# Fitting a Minibinder to a Greasy Helical Surface

How do you get a small, soluble protein to settle in one place on a surface that is mostly grease? Our target is a putative glycosyl transferase from Cyanobacteriota, and the site is a helical patch of aromatic and aliphatic side chains, edged with arginines. Nonpolar groups give a partner plenty to bury but little sense of direction.

Here is the target: MPKVSIIIPAYNAMTYLPETLESVLRQTFTDFEVLIVNDGSSDPILKWASEIVDPRVKLISQENQGVSAARNTGIAHTQGEYIAFLDADDLWESTKLEKQVLCLEENPAIGFVHTWIVLIDEQGKSLGRVISSHAEGNAWKQVVEHNPIQTSTVLVRRCCLETVGVFDQNLRSAEDWELWVRIASVYLLAVVKEPLVFYRLHSHNTTKNWRLIEQGLSPVIEKVFQSIPPEAQYLKHRCYGHSNIYIAWQALQSDDKDCKWTRHFLTSAVKYYPQLRYSRQYIRLTLAIAIMEWFGPFGFSRVMAFIYTMRRHVFSI

And here is the starting binder: MEKTREERREEIKEFGRRYASRYPGFKEEYLDEAFEVVEELGITDNEEMAKLLLRIIIAYAYLSQD

Structure prediction before any mutation:
């Protein structure tokens, strides 16, 4: 029985999926199984999978039911003591599993370990931005207020999912955050403080993604806060504030050229959580809006490219 | 007398150096690249707009450092 089960949900993912799988096969920790869950794709995933010779890699197919259903199918069809999730467009640094397994082996009280990410473009080139998180230990309130954890970073004990349950398939957005809240309410978290996951940005699809996220925002937040104790209910307004900033950035980076939606979400964020006005994230977004409005999409693109170049130099050294 | 193109460029560069000096640790090589962005956008004939963009770039870069 393998130590780690790696679950890769796939829906029309053949653009990146072969590279994603290769990053798994290059891991220094080798005691794993990989289950690719084909969620009703129309691309040539079946032909591609039939050519894979590594016995650790398997594919199963289902009718399209969404990413939560695909991940839950993966959980049910694997047997590893630890479960890892990997989106079909992200990459793992070769030591990710080794470091995270060691972390869980050293402390049985930790149910869940994540790690930092670095952003990459569609070609896999670093954008020079590391997204770090310090959500560790008894991190429940941190996770409730703002989702600090990307799905592709996670290694979790199977028994934690047996205790708190799996993904909620009825959620249209933020289904990972809702599960992380349930885990953090029962178990200690750990983080490997290195960027061991390469998170890919997809500029061509961001318009559709931010509208979907916005549509699912209230349902998922309200569900999460149904089980939050009364003394922590104040976090709901902060959660709405942070979520609106996130959606604003998604709109600005996609197709909101006149910043109409971006400004709407920025205004909503401050209405929910007024202290955001003094945050770095608010100030940066305000500056980004000014760049877009005064210098247009080309000026915005050039400034963002400069910022990414600056960050890449800092990360590389 | 009206300034030459090269005189405007030098004033914008000098403005950038003075403004960036307010931000400890801001590397001079980033300032040179920021000037290139301003030039690529074709706004150096509008000295006030060029300085505004340069100020915004430097501030954004500073807020993005860790």

Every structure and outcome I describe is a computed prediction, untested at the bench. The binder has 66 residues, so any higher number belongs to the target. Each variant is built from, and compared with, the best design so far, which I call the template.

## Along the binder's second and third helices

We begin with Glu33 to Leu, Leu52 to Asn and Ala61 to Lys, together. This variant is predicted to bind less avidly than the template. The original residues rest against the target's Phe306, Trp294 and Met310, respectively, but the variant cannot be placed reliably. Putting polar groups against Trp294 and Met310 may be costly, though no single substitution can be blamed.

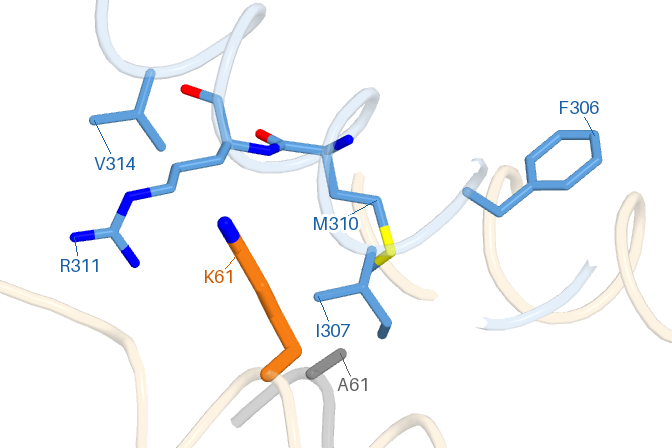
Ala61 to Lys near target Phe306, Ile307 and Met310, with the old side chain gray, the new one orange and target residues blue. These views use one predicted model apiece and draw its polar contacts as dashes; the text follows the consensus of the predictions, so the two can differ.

Next is Ser64 to Leu, which I'd call a predicted loser for binding. The serine only grazes Arg284, Ile307 and Arg311, and with leucine the model finds no convincing arrangement. Perhaps a larger, nonpolar group sits badly between the arginines.

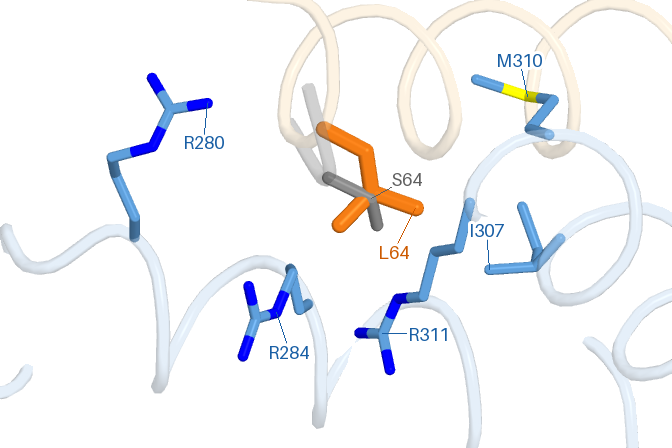
Ser64 to Leu, with target Arg284, Ile307 and Arg311.

For Val37 to Tyr, computed binding strength seems lower than for the template. Valine nestles against Arg302 and Phe306, whereas the tyrosine variant has no dependable position on the target. I suspect the ring needs more room than there is.

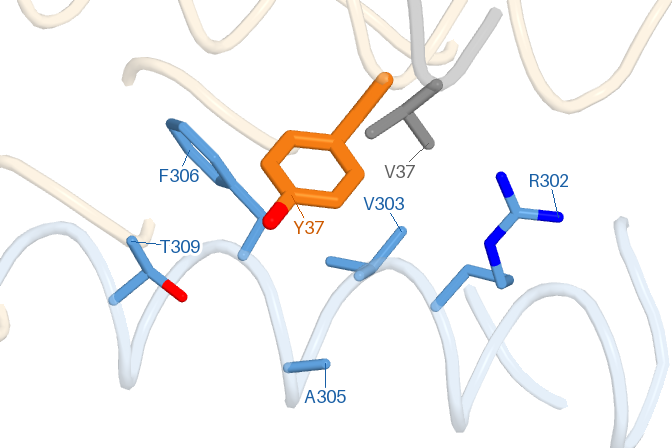
Val37 to Tyr, with target Arg302, Val303 and Phe306.

Now take Glu29 to Arg, Ala34 to Met and Glu40 to Ile. This variant is expected to bind about as well as the template. Arg29 hydrogen-bonds to His313, where the glutamate had no steady partner, and Met34 meets Phe306 as alanine did. Ile40 trades a salt bridge with Arg302 for nonpolar contact with that arginine and Phe298. Gains and losses may cancel, and we keep the starting design.

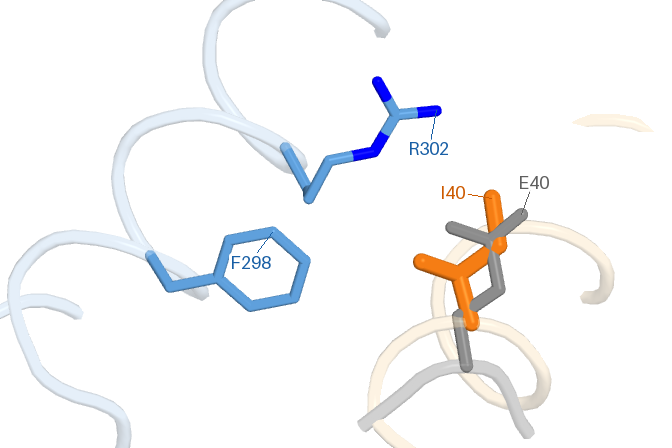
Glu40 to Ile, with target Phe298 and Arg302.

## Around the target's Phe295, Met310 and Arg302

Met49 to Gln, in helix 3, I'd call a predicted winner for binding. Both side chains lie against Phe295, so the contacts don't explain the gain. Gln49 goes into the template.

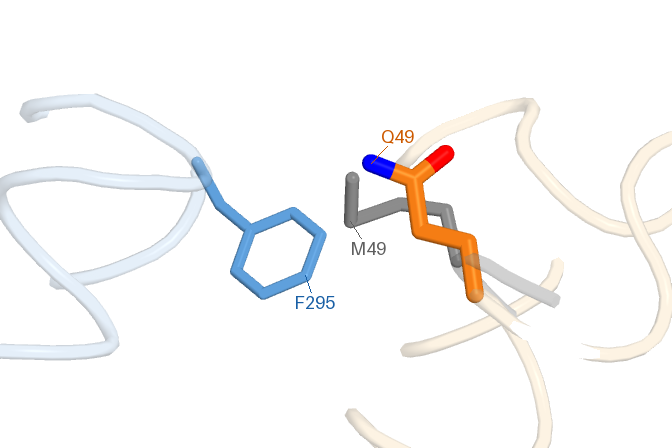
Met49 to Gln beside target Phe295.

With Ala61 to Val, modelled binding strength seems higher than for the template. Alanine here touches Phe306 and Met310, and so does valine. Its extra methyl groups plausibly fill that nonpolar space more snugly, and we carry Val61 forward.

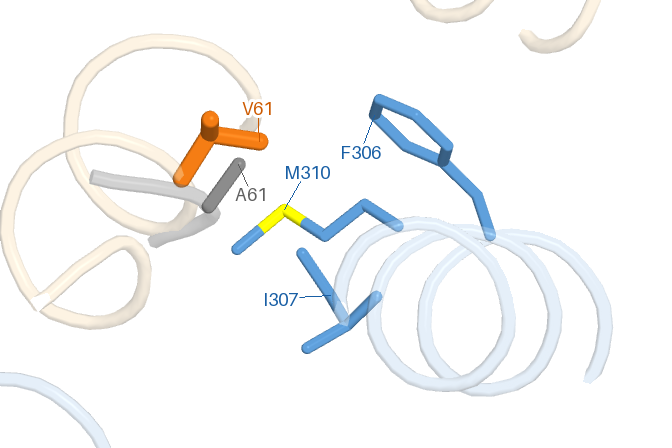
Ala61 to Val, with target Phe306, Ile307 and Met310.

The Glu40 to Tyr variant is predicted to bind far less avidly than the template. Tyrosine still leans on Arg302, but the salt bridge goes. Although Leu41 now reaches that arginine, Val37 loses it, and Tyr30 and Val61 both leave Phe306. Since the earlier variant with Ile40 held level without the bridge, I infer that the bulky ring's disturbance of its neighbors adds to the cost.

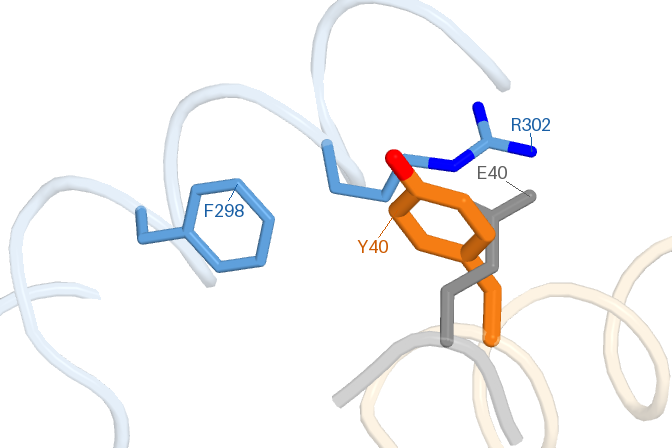
Glu40 to Tyr, with target Phe298 and Arg302.

Then comes Val61 to Tyr, which I'd call a loser for modelled binding. The ring keeps Met310 but exchanges Phe306 for Ile307. Elsewhere, Glu33 picks up Met310 and Tyr30 slips off Phe306. Position 61 appears to suit something larger than alanine yet still compact, so valine stays.

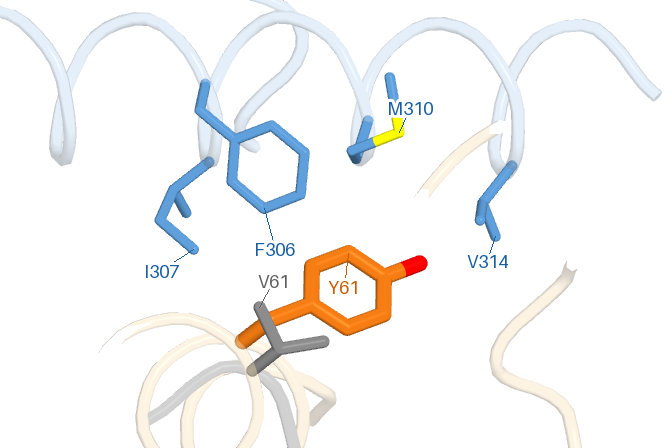
Val61 to Tyr, with target Phe306, Ile307 and Met310.

## Position 60, the loops and helix 2

For Tyr60 to Phe, predicted binding strength seems level with the template's. Tyrosine sits in a pocket lined by Trp249, Arg284, Leu287, Ala288, Met304 and Ile307. Phenylalanine keeps those neighbors and adds Ile291 and Val303. Nearby, Val61 and Ser64 gain Ile307, while Leu63 gains Arg280 but loses its backbone hydrogen bond to Arg284. The hydroxyl looks dispensable, but with no clear gain the template retains tyrosine.

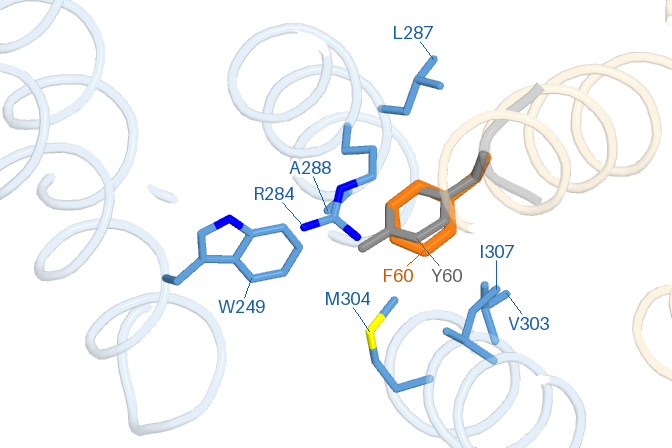
Tyr60 to Phe among target Trp249, Arg284, Leu287, Met304 and Ile307.

In the loop between helices 2 and 3, the Ile43 to Phe variant is expected to bind about as well as the template. Either residue rests on Phe295, and elsewhere Leu41 gains Arg302 while Tyr30 loses Phe306. The loop apparently has room for a ring without profiting from it, and isoleucine remains.

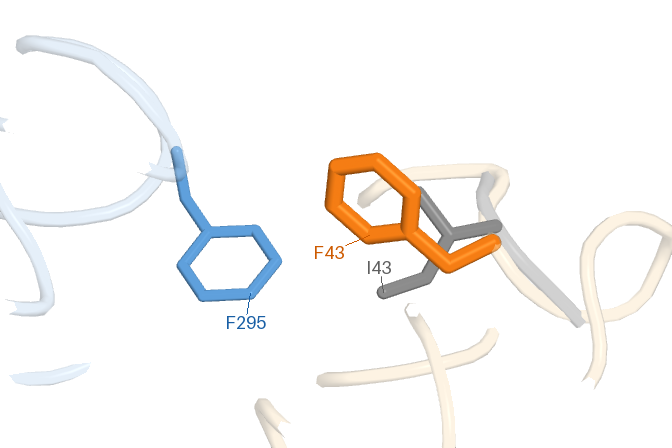
Ile43 to Phe beside target Phe295.

Back in helix 2, I'd call Glu40 to Asp a winner for predicted binding. Aspartate preserves both the salt bridge and the side-chain contact with Arg302, and Leu41 now meets the arginine too. The shorter acid may hold the charge pair with less flexibility while leaving its neighbor room. Asp40 joins the template.

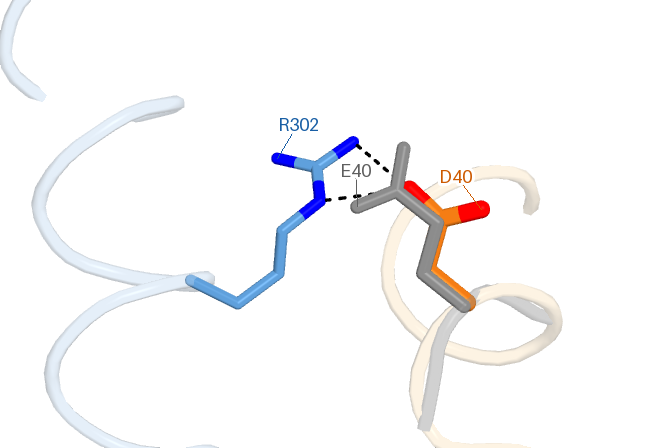
Glu40 to Asp, with target Arg302.

With Tyr60 to Ser, computed binding strength seems far lower than for the template. The ring that filled the pocket by Trp249 and Leu287 is gone, and the model can no longer seat the binder with any certainty. Set beside the phenylalanine result, this suggests that the ring's nonpolar bulk is what anchors helix 3.

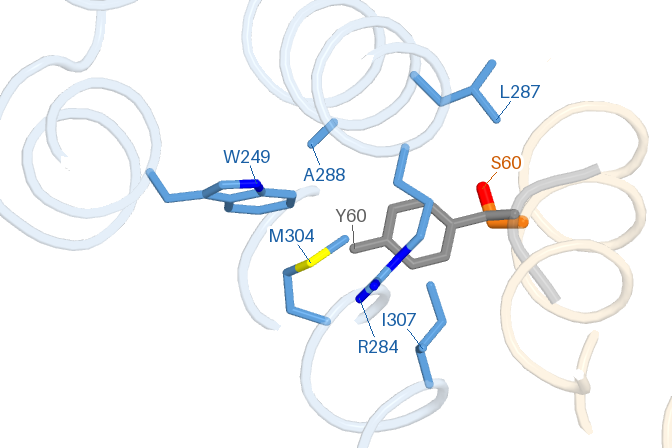
Tyr60 to Ser among target Trp249, Arg284, Leu287, Met304 and Ile307.

The Ile43 to Val variant is predicted to bind less avidly than the template. Valine still reaches Phe295, but Leu52 loses that ring, and Asp40 lies less closely against Arg302. Given that phenylalanine was tolerated, this position may need at least isoleucine's bulk to support the surrounding fit.

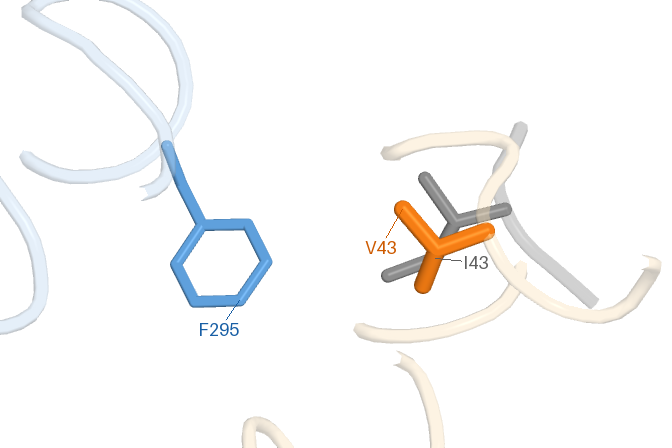
Ile43 to Val beside target Phe295.

Now consider Phe26 to Val, in a loop, with Tyr30 to Asn and Ala34 to Leu in helix 2. I'd call the combination a predicted winner for binding. Val26 reaches Phe306, where phenylalanine made no lasting target contact, and Leu34 presses against that same ring, which alanine only brushed. Asn30 keeps tyrosine's contact with Met310.

Farther off, Ile43, Gln49 and Leu53 gain Trp294, while Leu41 leaves Phe298 and Gly299, and Asp40 keeps its salt bridge but fits less closely against Arg302. Better enclosure of Phe306 and Trp294 could explain the gain, though no substitution can be credited alone. All three are kept.

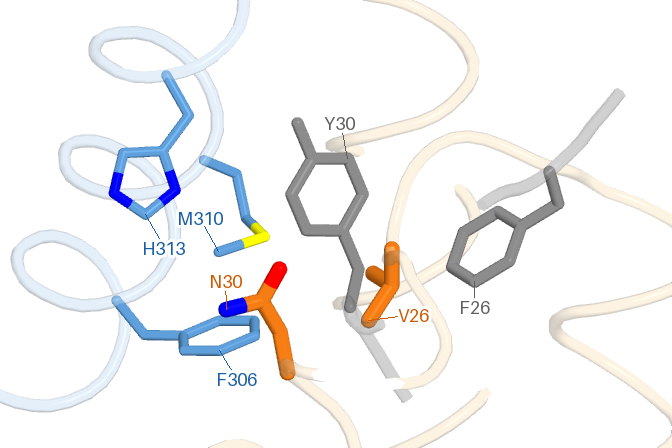
Tyr30 to Asn and Phe26 to Val, with target Phe306, Met310 and His313.

## What this target wants from a binder

The best design overall carries Val26, Asn30, Leu34, Asp40, Gln49 and Val61. It is predicted to bind far better than the starting design, with a confidently modelled interface.

Its sequence is: MEKTREERREEIKEFGRRYASRYPGVKEENLDELFEVVEDLGITDNEEQAKLLLRIIIAYVYLSQD

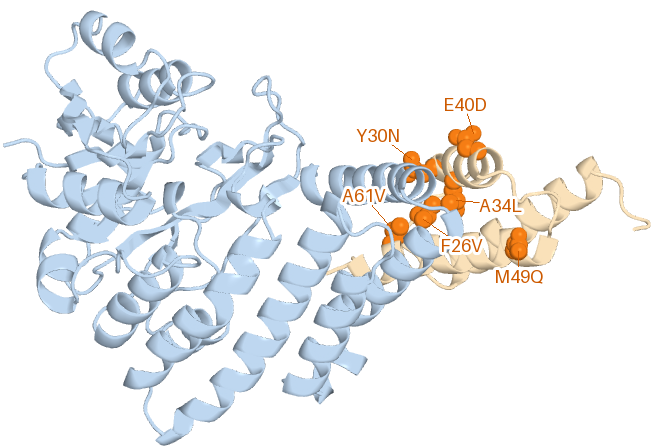
The final complex, with the target pale blue, the binder pale orange and side chains that differ from the start as orange spheres.

The predictions favor an aromatic ring at binder position 60, filling the pocket by Trp249 and Leu287. They favor aliphatic side chains around the target's own rings: Val26, Leu34, Val37 and Ile57 at Phe306, and Leu41, Ile43, Leu52, Leu53 and Ile56 around Trp294 and Phe295, although several of these were never varied alone. Position 61 prefers compact valine against Met310, and position 43 takes isoleucine or phenylalanine.

Among polar residues, the predictions favor a short acid at 40 facing Arg302, glutamine over methionine at 49, and serine over leucine at 64. They argue against tyrosine at 37, 40 or 61, and against shrinking position 43 or 60. Even on a greasy surface, extra bulk is expected to help only where there is room for it.